Scientist: The target is a thioesterase from Rhodospirillales: MLDQSLDPTHALHLLAPETRDPRLRGFSVFDPSDPHETNCGPFYCRSDEQGGLLFAFLATAHQCNSRGQLHGGLLMTFADLVIAGTAVHGFPEEAAVTVSLTSNFAAAGTIDRLITGRADVTRRTGSMCFLTATIACEDQTLLTCSAVMKRIARNRLTG

The starting minibinder is: GEPKLSVYVWYMVAYDEIRFKIKDAKTGEPLAEKAIPHTPAIDPDSPEDMKRAATAFVDEFEAAQ

Predicted complex (target, then binder):
Amino acid sequence: MLDQSLDPTHALHLLAPETRDPRLRGFSVFDPSDPHETNCGPFYCRSDEQGGLLFAFLATAHQCNSRGQLHGGLLMTFADLVIAGTAVHGFPEEAAVTVSLTSNFAAAGTIDRLITGRADVTRRTGSMCFLTATIACEDQTLLTCSAVMKRIARNRLTG
Amino acid sequence: GEPKLSVYVWYMVAYDEIRFKIKDAKTGEPLAEKAIPHTPAIDPDSPEDMKRAATAFVDEFEAAQ
């Protein structure tokens, strides 16, 4: 029963699971309130069976350079998301701020393919988190990167 | 009338949370936010569960005005 519907003076941005493309089954949009990720995405995330995170997006034309290949800057935006999400995973009181992100582009990405990303924490200190990440299309590595993230307090603790 | 508030509800996987935001619909100004732990009581794959949770948060926000 849905007799508690929202007042029609409110716009509800309810993000249903991505069910139209089977490659995105089980994924959720990472942060629909982030304007940059929304503009150049959408970018998705899910948990795997081991409790880690898997990130993904479906490559589309607006993400490409003039040659029809995924823009290197778009891949770096995705890598930053992959790294930040992984850095905070398991630390609900924290957010992460990018200090350094270094990428090596190993292959071009193409339209209509599922692009995936994973990161691993190589070291966590009191104030910093060090990570490596791989962005891939199926078995082909597109980009590898290493990153340093600053660990900061998350706003939800104050509000 | 025109919408006055934009209300977001989603499952933020990295934090394992259901997150809520309210923005001014015209300006995009953030007005409120909330996070609750993900529990079996709210299924993020159920539009009905997520709408109910969002409605409760909007009611709470408006009552505090």

All structures and binding outcomes here are computed predictions, not measurements.

Would Y8M with A54W hurt how this binder sticks to the target?

Colleague: No, the prediction shows no real effect. Binder strand position 8 trades target H13 for P32 and S33, while helix position 54, which only grazed target L12, reaches P8 as tryptophan. Binder V7 and V9 lose their hydrophobic contacts with target L12 and L14, so gains and losses may cancel. The starting design remains the baseline.

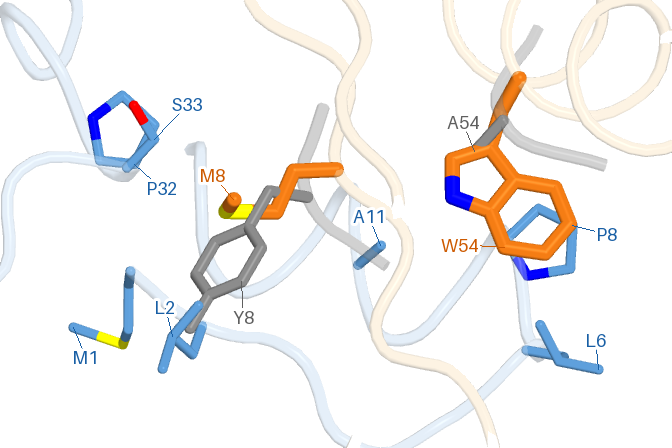
Y8M and A54W, with old side chains gray, new ones orange and target residues, including P8, P32 and S33, blue. Dashes in these pictures mark polar contacts in a single prediction; the description keeps to bonds found in a majority of the models.

Scientist: Does binding rise after Y15F, K21I, D45L and P47V?

Colleague: No, predicted binding stays flat, and the baseline stands. Binder loop residue 15 keeps its ring against target V88 and P92 but, lacking the hydroxyl, loses its hydrogen bond to the E94 backbone. Binder I21 cannot keep the bond to target S33, and binder L45 and V47 only brush the target. As the pose shifts, binder E33 replaces E17 in a salt bridge with target R154, perhaps compensating.

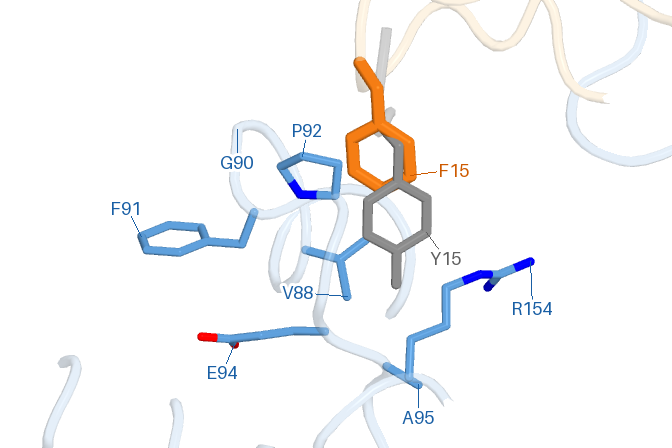
Y15F among target V88, F91, P92, E94 and R154.

Scientist: Is the L5Q, K23T mutant an improvement in binding?

Colleague: No, it's a large predicted regression, and is dropped. Binder L5 lay against target H10 and paired its backbone with A11, while binder K23 hydrogen-bonded to the target S33 backbone. The mutant cannot be placed reliably, so its contacts are unknown and either mutation could be responsible.

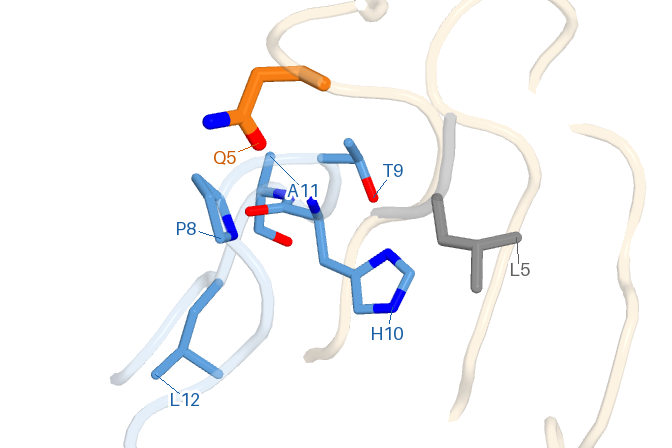
L5Q overlaid on the earlier pose, near target H10, A11 and L12.

Scientist: Can P3I with L5G be regarded as beneficial for engaging the target?

Colleague: No, the pair is predicted to be strongly detrimental, so neither is kept. Binder P3 and L5 both contacted target H10 and A11, and now no convincing pose emerges. Glycine removes a side chain and adds flexibility, which might loosen the binder's first strand.

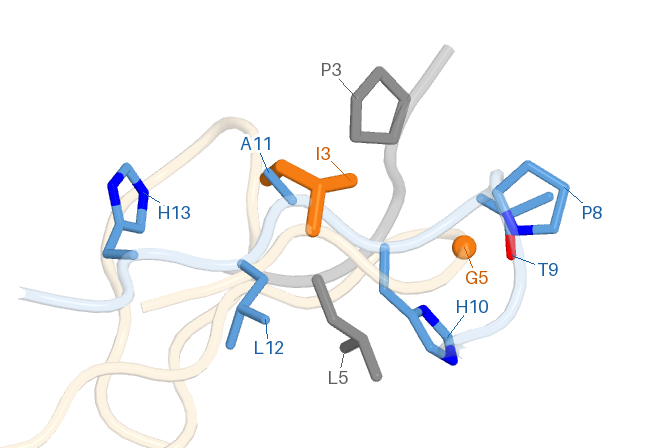
P3I and L5G overlaid on the earlier pose, along target P8 to H13.

Scientist: Would S6A, V9A, A14K and E48Q hurt binding?

Colleague: No, little effect is expected, and the baseline is unchanged. Binder position 9 exchanges contact with target L14 for backbone hydrogen bonds to H13 and L15. In the binder loop, K14 keeps target F30 and reaches V88, but loses G85 and the hydrogen bond to H89. These trades may balance. Binder positions 6 and 48 remain marginal.

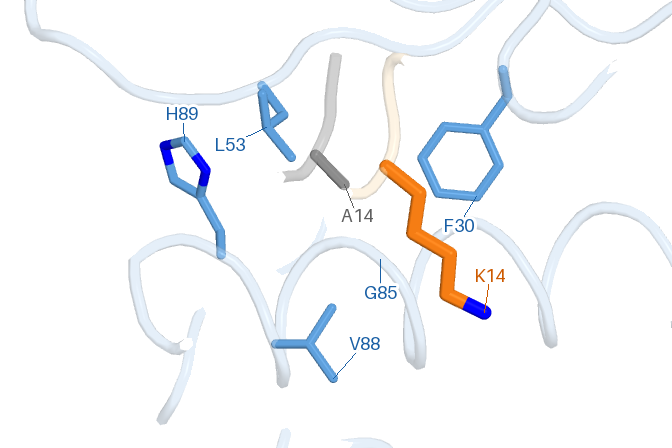
A14K beside target F30, G85, V88 and H89.

Scientist: Determine whether binding rises after P47N and V58F.

Colleague: Yes, it rises in the prediction, and this mutant becomes the baseline. Both sit in the binder helix. Where proline skimmed target L14, the amide of binder N47 hydrogen-bonds to target E18. Binder position 58 leaves target L6 and H10 and just grazes S5. The pose shifts, bringing binder Y8 onto target L14 and releasing binder P3 and K4 from target residues 9 to 11. The new hydrogen bond may help, but neither mutation is tested alone.

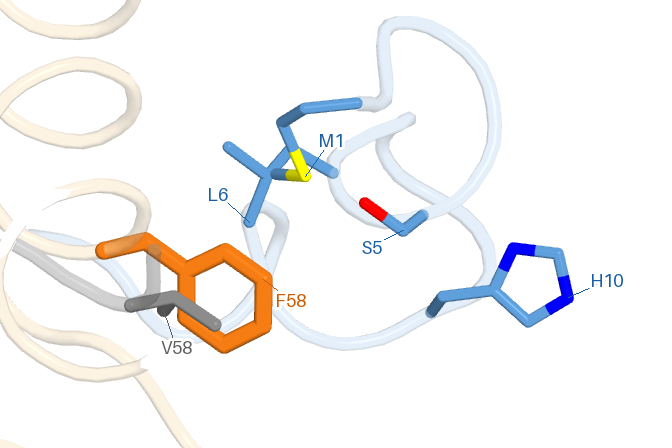
V58F near target S5, L6 and H10.

Scientist: Does V7I with E17R represent an improvement?

Colleague: No, modelled binding is neither better nor worse, so the baseline stays. Binder strand residue 7 moves from target L6 to L12 and pairs its backbone with A11 and H13. Reversing the charge at binder position 17 removes salt bridges to target R154 and R156, leaving the arginine against P92. Restored strand pairing may offset that loss.

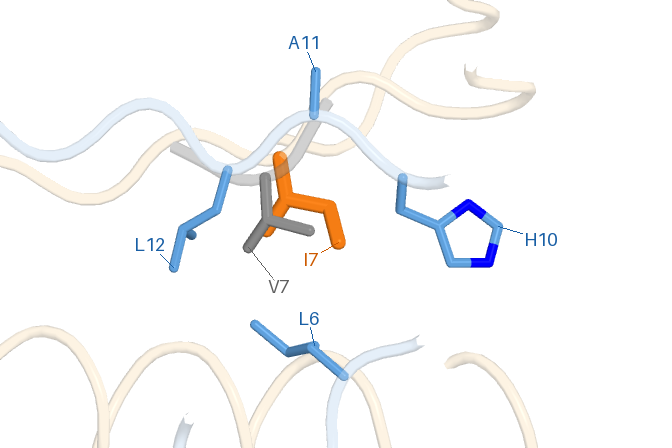
V7I beside target L6, H10, A11 and L12.

Scientist: Are V13N, A14T, P30Y and A54W beneficial together?

Colleague: No, they're computed to be detrimental, and are set aside. Binder N13 retains target C45 and R46, and binder T14 retains target F30, G85 and H89. Binder Y30 gains target T158, and binder W54 makes only glancing contact. The pose shifts and binder E17 loses its salt bridge to target R156. That loss, or greater polarity in a closely fitted loop, could be the cost.

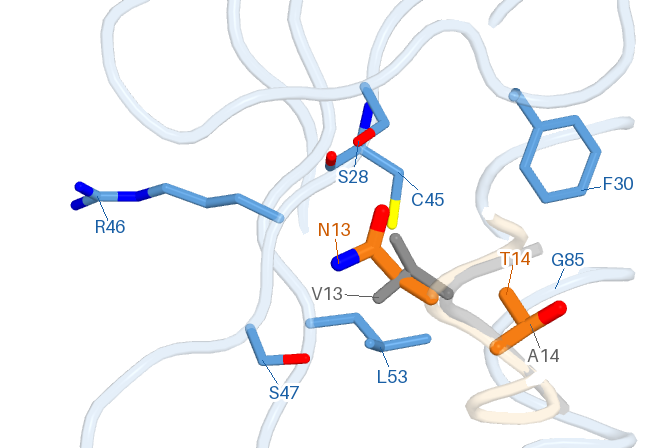
A14T and V13N with target F30, C45, R46 and G85.

Scientist: Would V7K and Y15G hurt the binder's hold?

Colleague: Yes, they're predicted to hurt badly, leaving no dependable pose, and are discarded. Glycine deletes the ring that rested on target V88, P92 and R154, along with the hydrogen bond to E94. Lysine puts a charge where binder V7 met target L6. Either loss of hydrophobic contact could matter.

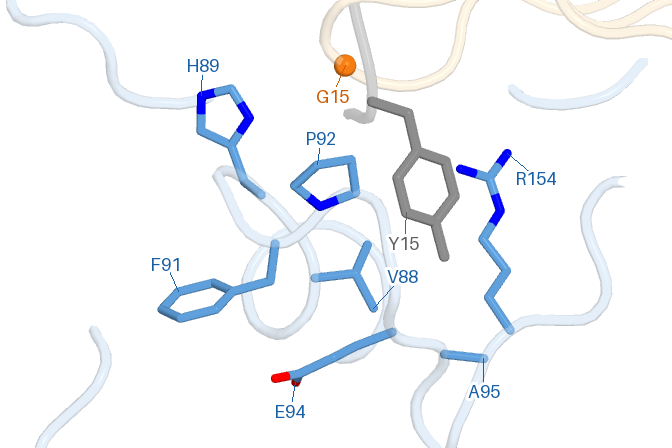
Y15G overlaid on the earlier pose, with target V88, P92, E94 and R154.

Scientist: Does binding go up with A14S and A54M?

Colleague: No, predicted binding falls, and the baseline holds. Binder S14 keeps alanine's contacts with target F30, G85 and H89, and binder position 54 has no steady partner before or after. The pose shifts and binder Y8 leaves target L14, but the contacts don't clearly explain the decline.

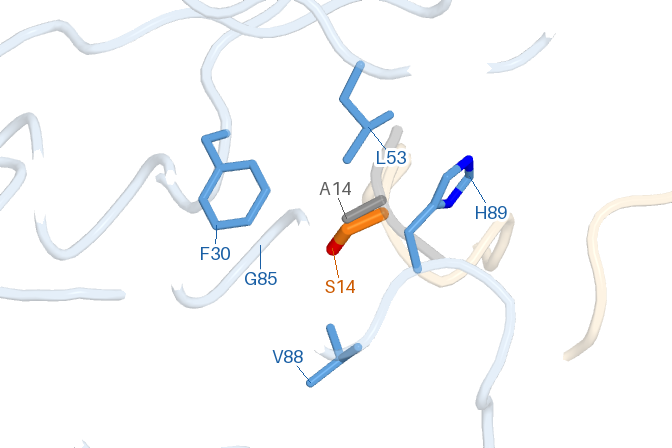
A14S beside target F30, G85 and H89.

Scientist: Is the E17Q, K21N mutant an improvement?

Colleague: No, it's a predicted regression, and isn't kept. In the binder's second strand, neutral Q17 gives up the salt bridges to target R154 and R156 and merely brushes P92. Binder position 21 goes from touching target S33 to hydrogen-bonding with it. Lost charge pairing is a plausible cost, though the E17R mutant suggests it can be offset.

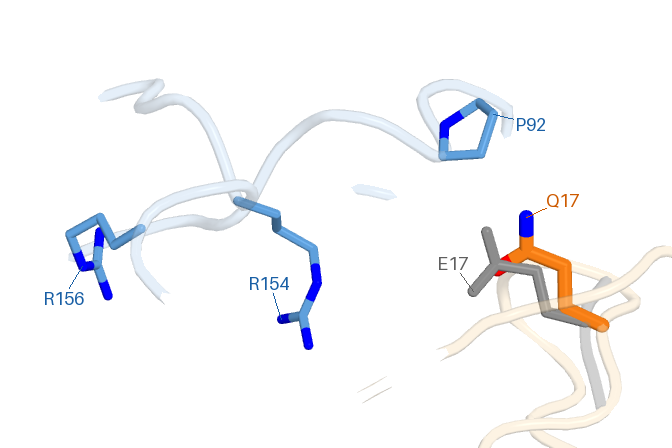
E17Q with target P92, R154 and R156.

Scientist: Can Y15M with N47W be considered beneficial?

Colleague: No, it's modelled as detrimental, so the baseline remains. Binder M15 meets target L53 and H89 instead of tyrosine's site around V88, P92 and E94. Binder W47 lies against target L14, giving up the hydrogen bond to E18. In the shifted pose, binder V13 also loses target C45 and R46. A flexible methionine may position this loop less well than an aromatic ring.

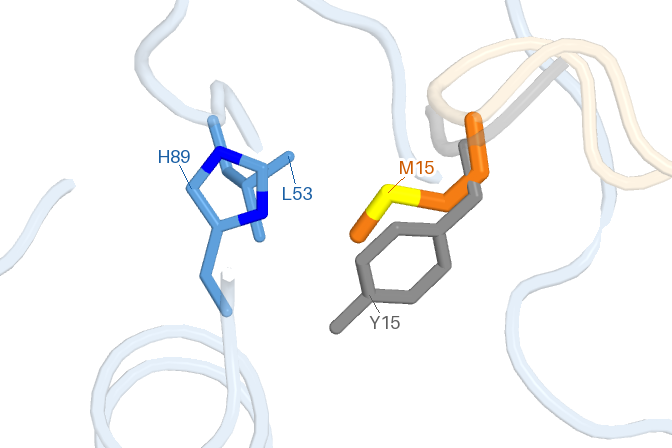
Y15M near target L53 and H89, with the old binder overlaid on the new pose.

Scientist: Would L5M, A14F, E33D and K51D hurt binding?

Colleague: Yes, severely in the prediction, and none carries forward. No trustworthy pose is found. In the baseline, binder L5 has no steady contact and binder E33 and K51 are peripheral, whereas binder A14 nestles against target F30 and G85. A rigid ring might crowd a site that accommodated flexible lysine, but the other mutations could contribute.

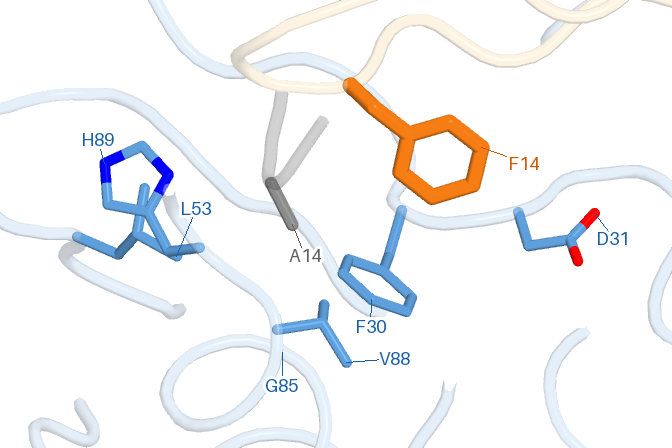
A14F overlaid on the earlier pose, among target F30, L53, G85 and H89.

Scientist: Determine whether binding rises after V13D, K51Y, T55E and F58Y.

Colleague: No, it's predicted to fall, leaving the baseline in place. The binder helix, previously resting lightly on the target, gains contacts: its Y51 meets target L12 and L14, and its E55 and Y58 hydrogen-bond to target H10 and T9, respectively. Binder D13 keeps target C45 and R46 and adds a hydrogen bond to S47. However, binder Y8 loses target L14, P32 and S33. That, or partly burying a charge at binder position 13, may outweigh the gains.

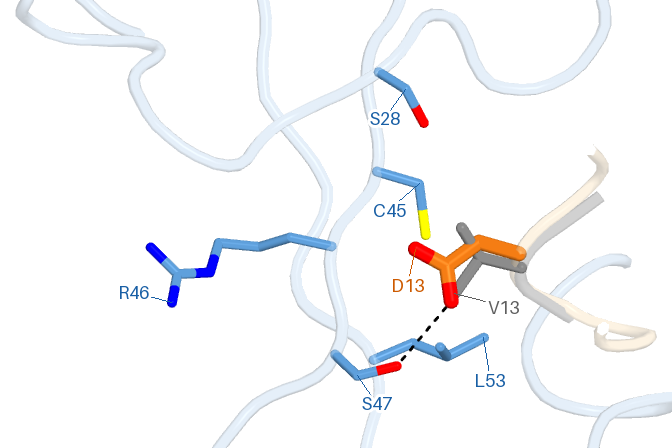
V13D beside target C45, R46 and S47.

Scientist: Does the L5Y, M12Q mutant represent an improvement?

Colleague: Yes, a predicted improvement, and it becomes the baseline. Binder position 5, which had lost steady contact, now lies against target H10 and pairs its backbone with T9 and A11. Binder Q12 preserves methionine's contact with target F30, and its amide adds a hydrogen bond to that residue's backbone. Binder V7 also regains target L12 and H13. The first strand may be better secured at both ends, though the credit can't be divided.

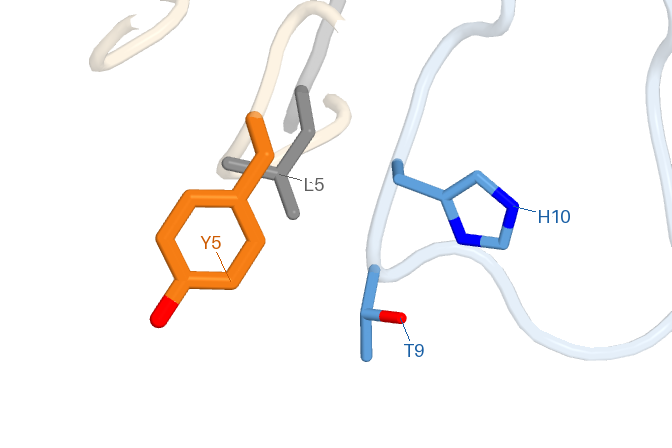
L5Y alongside target T9 and H10.

Scientist: Can P3L, S6T, Y11T and T55R be regarded as beneficial?

Colleague: Yes, they're computed to be beneficial, and all join the baseline. Their own contacts don't explain it. Binder position 3 loses target H10 and A11, binder T6 and R55 have no steady partners, and binder T11 only skims target S28, where tyrosine rested. The benefit may come from the shifted pose, in which binder R19 hydrogen-bonds to the target R156 backbone and binder E33 leans against that arginine.

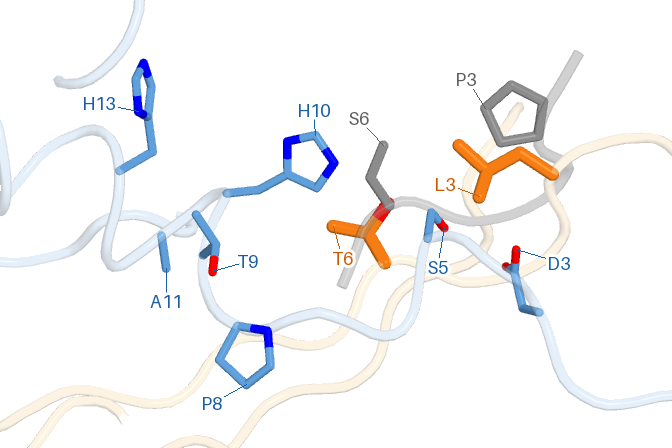
P3L and S6T near target H10, A11 and H13.

Scientist: Would L3K with V13P hurt how the binder sticks?

Colleague: Yes, it's predicted to hurt greatly, and is rejected. Binder position 3 gains only faint contacts around target H10. Binder P13 still meets target C45 and R46, but the pose shifts and binder R19 and E33 lose target R156. Proline restricts the backbone and lacks an amide hydrogen, so it may reshape the loop.

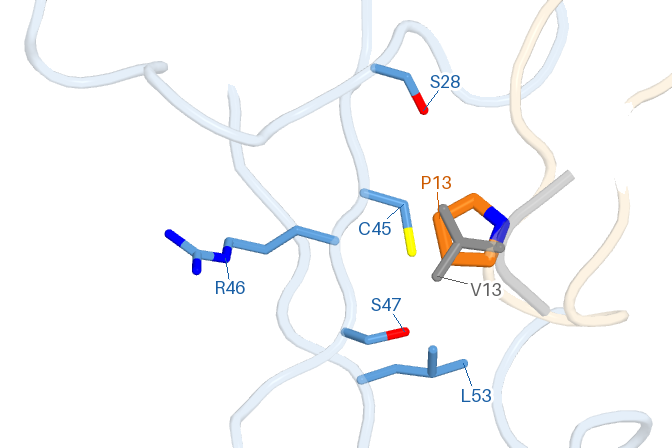
V13P with target S28, C45, R46 and S47.

Scientist: Which design is best overall?

Colleague: The one carrying P3L, L5Y, S6T, Y11T, M12Q, P47N, T55R and V58F. It has a confidently modelled interface and is predicted to bind far better than the start: GELKYTVYVWTQVAYDEIRFKIKDAKTGEPLAEKAIPHTPAIDPDSNEDMKRAARAFFDEFEAAQ

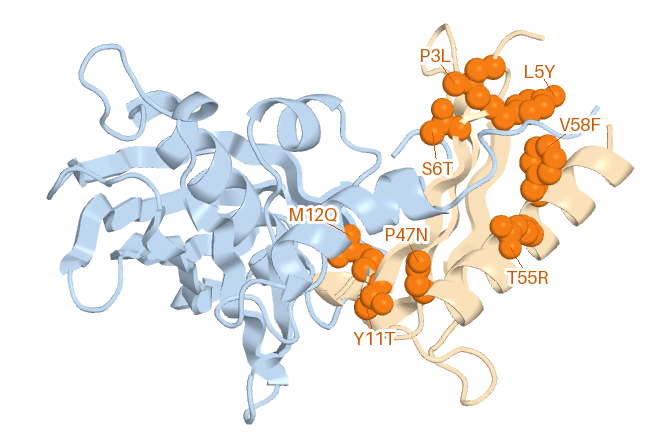
The whole final complex, with the target pale blue, the binder pale orange and side chains that differ from the start as orange spheres.

Scientist: What does this target want from a binder?

Colleague: The predictions favor a strand and loop fitted around target F30. Binder W10 and Q12 combine packing with hydrogen bonds to that residue's backbone, while binder Y8 covers target P32 and S33. In the binder loop, they favor valine at 13 against target C45 and R46, alanine at 14 against target F30 and G85, and an aromatic ring at 15 against target V88 and P92.

Around that core, they favor an acidic binder residue 17 facing target R154, hydrogen-bond donors at binder 21 and 23 for target S33, and binder R19 and E33 beside target R156. Tyrosine at binder 5 and asparagine at 47 accompany gains, though neither is among the final interface's confident contacts.

On the binder, the predictions argue against glycine or methionine at 15; asparagine, aspartate or proline at 13; serine, threonine or phenylalanine at 14; and glutamine, glycine or methionine at 5. Each comes with other mutations, so these preferences remain inferences.